The binder covers a largely helical surface of a putative PIN family toxin, a component of a toxin-antitoxin system from Gammaproteobacteria. Aliphatic side chains form a patch there, bordered by acidic residues and lysines.

The target sequence is: MRRGKKYGRNSRQKTQSSPYPPATNQENPMTTPQKRLVLDTNTLISAFVNETSASASFFRQVRRTHELLASTETIEELVKTIQKNKFNKNFEGREEKRKGLVIDYTDLVTVVIITQVSTDCRDSKDNKFLSLALSGAADFIISGDKDLTVLNPYHGVRILTMREYADEVGIIL

The starting design, a 65-residue minibinder, is: MSSSSSSSSRALRVLEFLMDIAEIYLDMAEDALVNEGDEEKYYAYMKQVRRLIRIIRRILGMKDQ

All structures and effects on binding described here are computational predictions rather than measurements. Initially, the binder's first helix runs from target Thr72 and Glu73 toward Lys99 and Glu96, while its second meets target Ile103, Asp104 and Asp107. Each mutant is made from the best design so far, the current lead.

Carrying Tyr25Asp/Ile55Gln, the binder is predicted to bind far worse than the current lead. Binder Tyr25 originally grazes target Glu96 and Ile103, and Ile55 rests against target Asp107. The mutant cannot be placed with confidence. Polar groups near the hydrophobic patch may be costly, although the two effects cannot be separated.

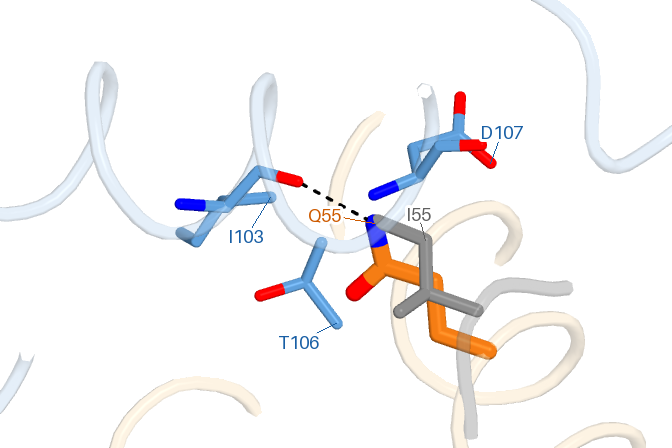
Ile55Gln beside target Ile103, Thr106 and Asp107, with the old side chain gray, the new one orange and target residues blue. The close-ups each come from a single predicted structure, whose polar contacts are dashed; the text goes by what most predictions agree on, which may be fewer bonds.

For Val14Ile/Leu52Phe, the prediction is reduced binding. In the lead, binder Val14 sits against target Ile75 and Glu76, and Leu52 against target Ile103. Both replacements are hydrophobic but larger, so crowding is plausible, though no reliable binding mode emerges to confirm it.

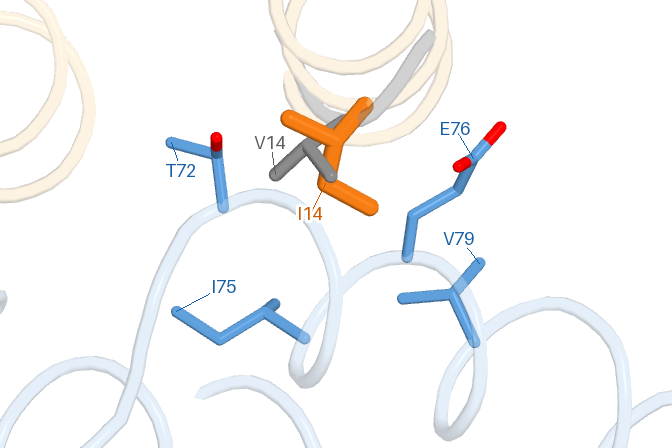
Val14Ile, overlaid on the lead's pose, near target Ile75 and Glu76.

Bearing Glu39Gln, the binder is expected to bind with essentially unchanged strength. Neither the acid nor the amide at this second-helix position keeps contact with the target, which probably explains why losing the charge matters little.

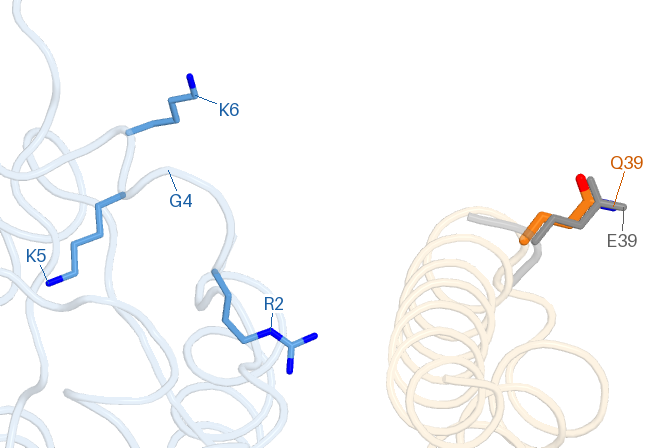
Glu39Gln with target Arg2, Lys5 and Lys6.

Relative to the current lead, Arg54His/Ile59Asn makes the modelled interaction weaker. Binder Arg54 forms a salt bridge with target Asp107 in the lead, while Ile59 brushes target Thr72 and Thr106. The mutant's placement is uncertain. Histidine, shorter and mostly neutral, is unlikely to preserve the bridge, but the polar asparagine may also contribute.

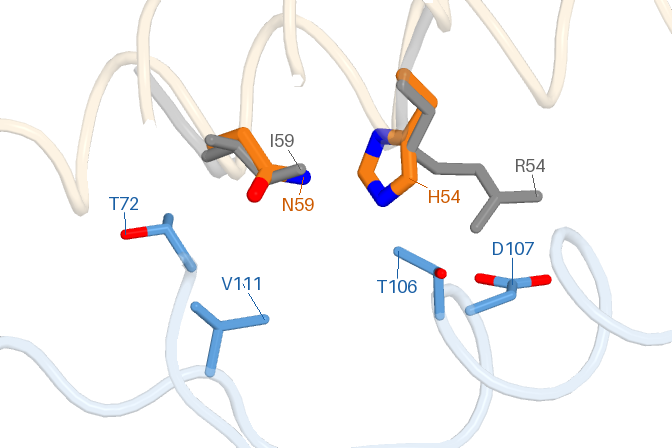
Arg54His/Ile59Asn, overlaid on the lead's pose, near target Thr72, Thr106 and Asp107.

With Tyr43Glu, the binder is predicted to bind much like the current lead. Position 43, on its second helix, makes no lasting target contact as either an aromatic ring or a carboxylate.

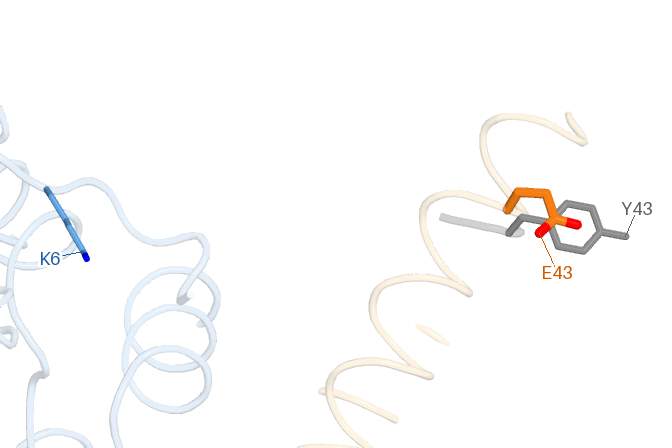
Tyr43Glu with target Lys6.

Tyr43Phe has no appreciable computed effect on binding. It removes only a hydroxyl from the binder, and the remaining ring stays outside the interface, so the tyrosine is retained.

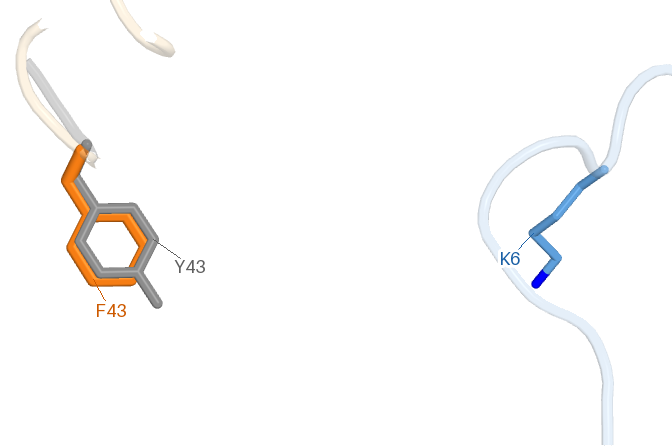
Tyr43Phe with target Lys6.

Bearing Tyr43Phe/Ile59Leu, the binder has about the same predicted affinity. Its residue 43 remains unengaged, while Leu59 trades the isoleucine's marginal contacts with target Thr72 and Thr106 for packing against target Val111. A reshaped aliphatic side chain seems tolerated here, but the new contact brings no evident advantage.

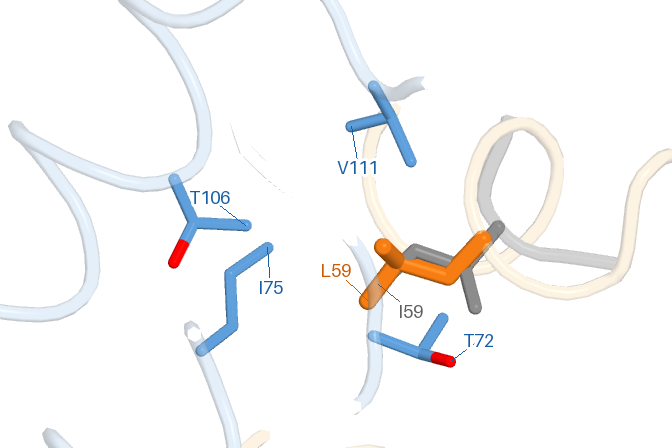
Ile59Leu among target Thr72, Ile75, Thr106 and Val111.

Compared with the current lead, Val14Ile/Ile55Ala makes the predicted interaction far weaker. No dependable complex is obtained. Isoleucine adds bulk where binder Val14 meets target Ile75 and Glu76, and alanine removes most of the side chain lying against target Asp107. Both mutants altering Ile55 have now suffered heavily, suggesting that its packing matters, although neither isolates it.

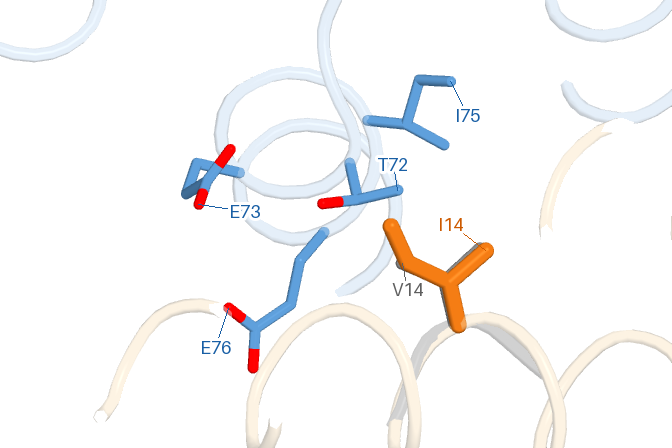
Val14Ile, superposed on the lead's pose, near target Thr72, Glu73, Ile75 and Glu76.

Carrying Glu39Lys, the binder is expected to bind about as well as the current lead. Like glutamate and glutamine, lysine finds no steady partner on the target, so this binder position appears indifferent to charge.

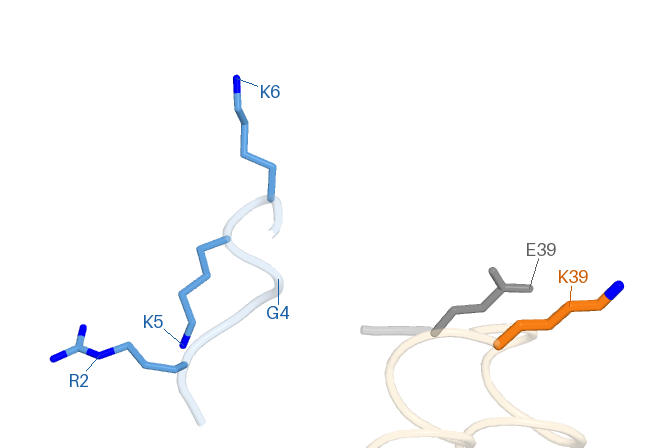
Glu39Lys with target Arg2, Lys5 and Lys6.

For Ala11Arg/Ile59Met, the calculation indicates greatly reduced binding. The small binder Ala11 lies directly against target Thr72, which binder Ile59 also skims. An arginine may not fit so close an approach, but the mutant has no well-defined position, and a role for the methionine cannot be excluded.

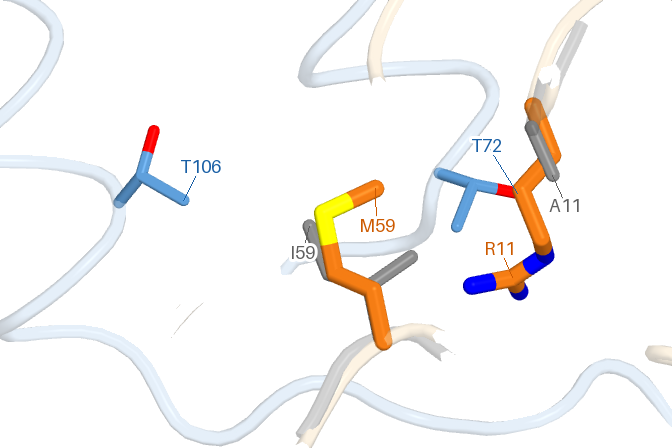
Ala11Arg/Ile59Met, overlaid on the lead's pose, near target Thr72 and Thr106.

Bearing Met28Arg/Arg58His, the binder shows roughly unchanged strength in the prediction. Its pose, however, is different. Binder residue 28 leaves target Glu96 and only grazes target Ile103. Binder Arg58 originally forms a salt bridge with target Asp107 and hydrogen bonds to the backbone of Thr106 and Asp107; His58 instead lies against target Thr72 and hydrogen bonds to Glu73. The rearrangement may compensate for the lost contacts, so Arg58 need not be dispensable in the original pose.

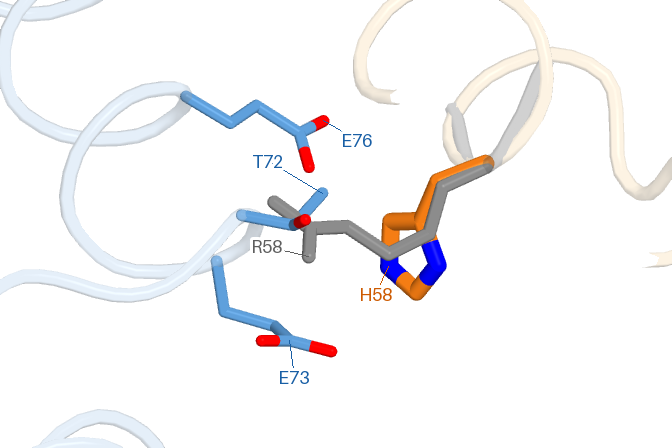
Arg58His near target Thr72, Glu73 and Glu76, with the old binder laid onto the new pose.

Relative to the current lead, Ala11Lys/Tyr25Trp weakens the computed interaction. A long cation again replaces the methyl group facing target Thr72, and a larger ring replaces the tyrosine skirting target Glu96 and Ile103. No convincing placement results. This fits a need for a small binder residue at position 11, though tryptophan could share responsibility.

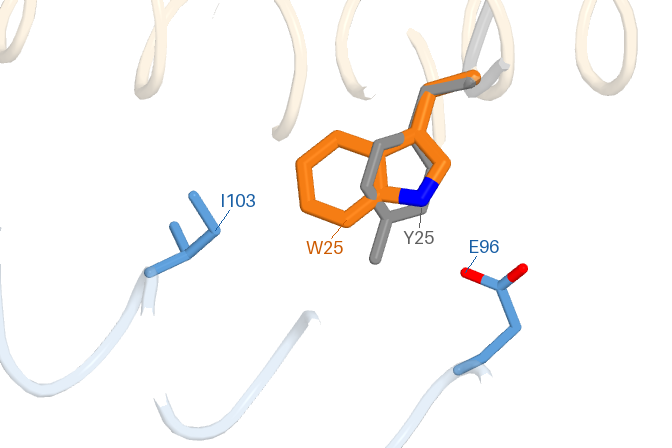
Tyr25Trp beside target Glu96 and Ile103.

Carrying Ile24Glu/Tyr43Arg, the binder is predicted to bind better than the current lead. On its first helix, Ile24 scarcely reaches target Lys99, whereas Glu24 forms a salt bridge with it. Binder Arg43, like every residue tried there, has no stable target contact. The new charge pair is thus the likelier explanation, though it is not tested alone. This mutant replaces the starting design as the lead.

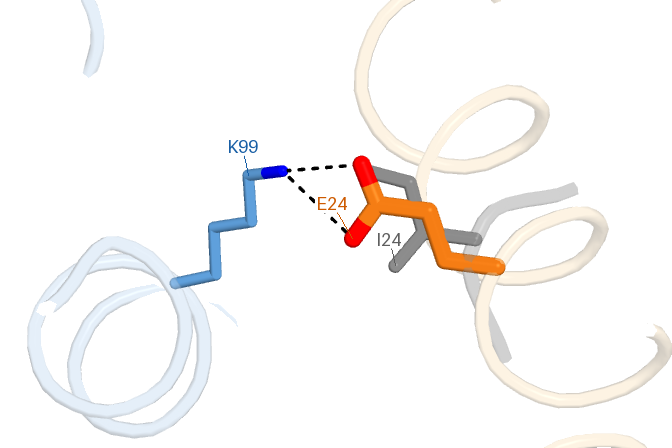
Ile24Glu beside target Lys99.

For Ser7Asn/Arg54Thr, the expected effect is a reduction in binding. Binder Ser7 hydrogen bonds to target Glu73, whereas Asn7 merely brushes that residue and Thr72. Binder Arg54 touches target Asp107 only lightly in this lead, and threonine loses even that. Elsewhere, binder Arg51 stops packing against target Asp104, and a new salt bridge from binder Arg10 to target Glu73 apparently fails to offset these losses.

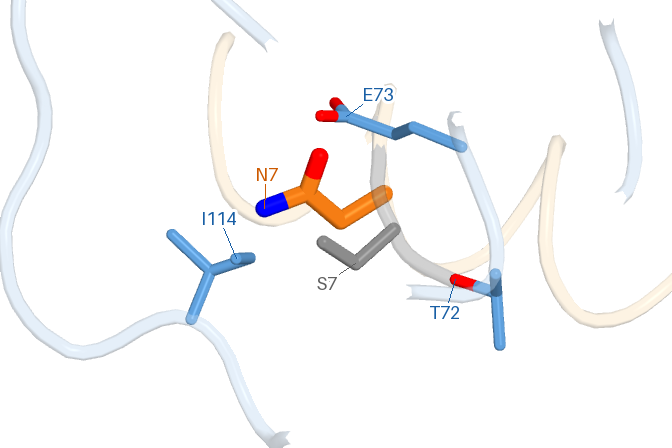
Ser7Asn near target Thr72, Glu73 and Ile114.

Bearing Arg10Ile, the binder is modelled as binding more strongly. Its Arg10 lies against target Glu73 and Glu76, forming a salt bridge with the latter. Isoleucine gives up the bridge but keeps both packing contacts and adds target Thr72, while binder Arg13 ceases to pack against target Glu76. Compact nonpolar packing on this helix seems worth more than a flexible, probably solvent-exposed ion pair. The mutation is carried forward.

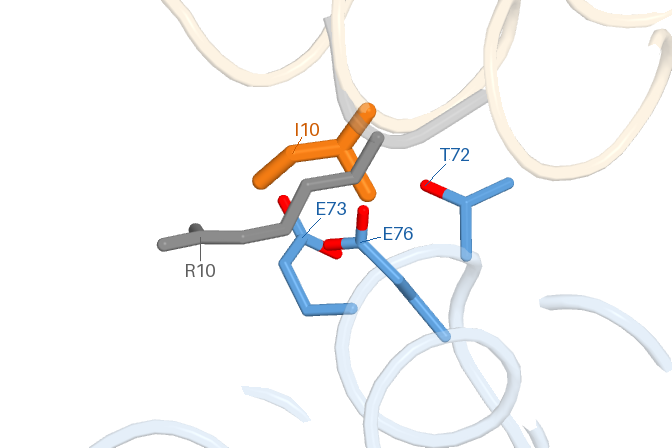
Arg10Ile beside target Thr72, Glu73 and Glu76.

Against the current lead, Leu18His/Ile59Arg makes the predicted interaction much weaker. Binder Leu18 and Ile59 make only glancing contacts, with target Thr106 and Thr72 respectively, and the mutant cannot be reliably positioned. Such slight contacts do not explain so large a loss; polar or charged groups may be poorly accommodated near the hydrophobic patch or between the binder's helices.

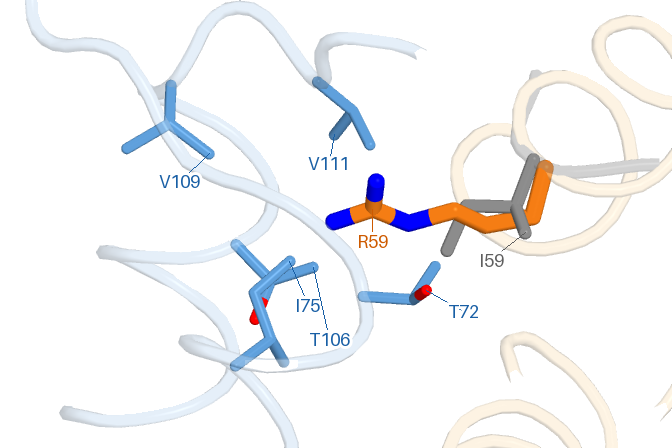
Ile59Arg, overlaid on the lead's pose, near target Thr72, Ile75, Thr106 and Val111.

Carrying Arg13Val/Phe17Trp, the binder is expected to bind worse than the current lead. Valine replaces a salt bridge to target Glu76 with simple packing, while removing a positive charge near target Lys80. Tryptophan keeps the phenylalanine's contacts with target Val79 and Val102 and extends to Lys99 and Ile103. Binder Arg58 gains a hydrogen bond to the backbone of target Val109, but binder Arg51 loses its packing against target Ile103, as does binder Met62 against target Val111 and Val112. The missing bridge or a displaced second helix may outweigh the gains.

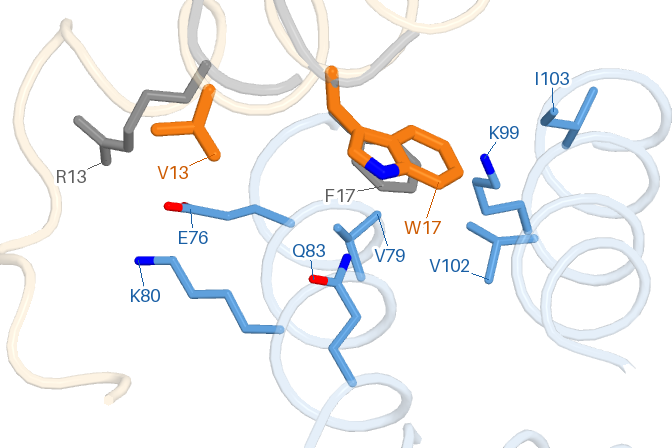
Arg13Val/Phe17Trp among target Glu76, Val79, Lys80, Lys99, Val102 and Ile103.

For Leu18Phe/Ile21Leu, the prediction is enhanced binding. Where binder Leu18 hardly reaches target Thr106, Phe18 settles against target Ile75, Val102 and Thr106. Binder Leu21 preserves the contacts with target Lys99 and Ile103. On the second helix, Tyr45 gains a hydrogen bond to target Glu96, Arg58 gains one to the backbone of target Val109, and Ile55 reaches target Ile103. Binder Val14, Arg51 and Met62 lose packing against target Ile75, Asp107 and Val112, respectively. The ring plausibly fills hydrophobic space that leucine leaves empty, though Leu21 may contribute. Both mutations are kept.

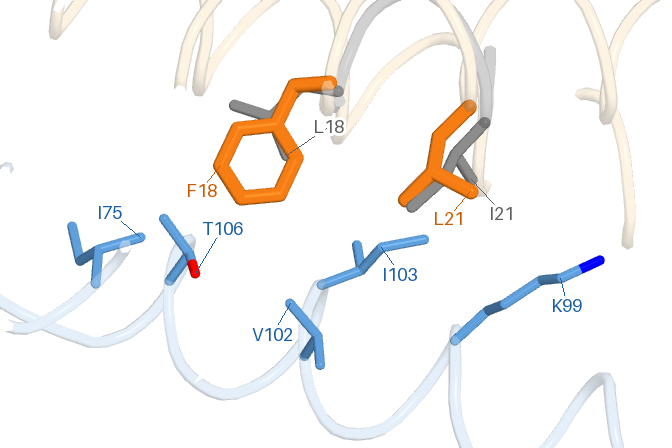
Leu18Phe/Ile21Leu among target Ile75, Lys99, Val102, Ile103 and Thr106.

The best design overall carries Arg10Ile/Leu18Phe/Ile21Leu/Ile24Glu/Tyr43Arg. Its interface is modelled with confidence, and it is predicted to bind far better than the starting design.

Its sequence is: MSSSSSSSSIALRVLEFFMDLAEEYLDMAEDALVNEGDEEKYRAYMKQVRRLIRIIRRILGMKDQ

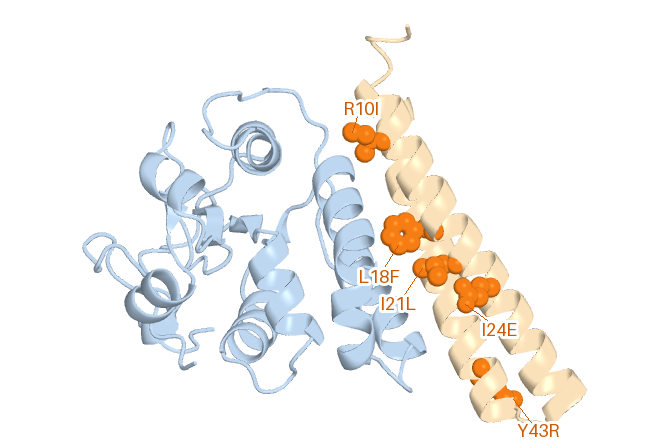
The final complex, with the target pale blue, the binder pale orange and side chains that differ from the start as orange spheres.

The predictions favor a hydrophobic center, with binder Phe17, Phe18, Leu21, Leu52 and Ile55 covering target Ile75, Val79, Val102, Ile103 and Thr106. Beside it, they favor compact nonpolar residues, binder Ile10, Ala11 and Val14, along the target helix from Thr72 to Glu76. At the rim, the preferred design pairs charges: binder Glu24 with target Lys99, binder Arg13 with target Glu76, and binder Arg51, Arg54 and Arg58 with the acidic patch of target Asp104 and Asp107. Binder positions 39 and 43 appear to tolerate varied chemistry.

What to avoid is inferred from paired mutations and is therefore less certain. The predictions disfavor long cations at binder position 11, extra bulk at 14, a small or polar residue at 55, and polar or charged residues at 18 and 59. They also argue against giving up Arg54, or enlarging Phe17 while removing the Arg13 salt bridge.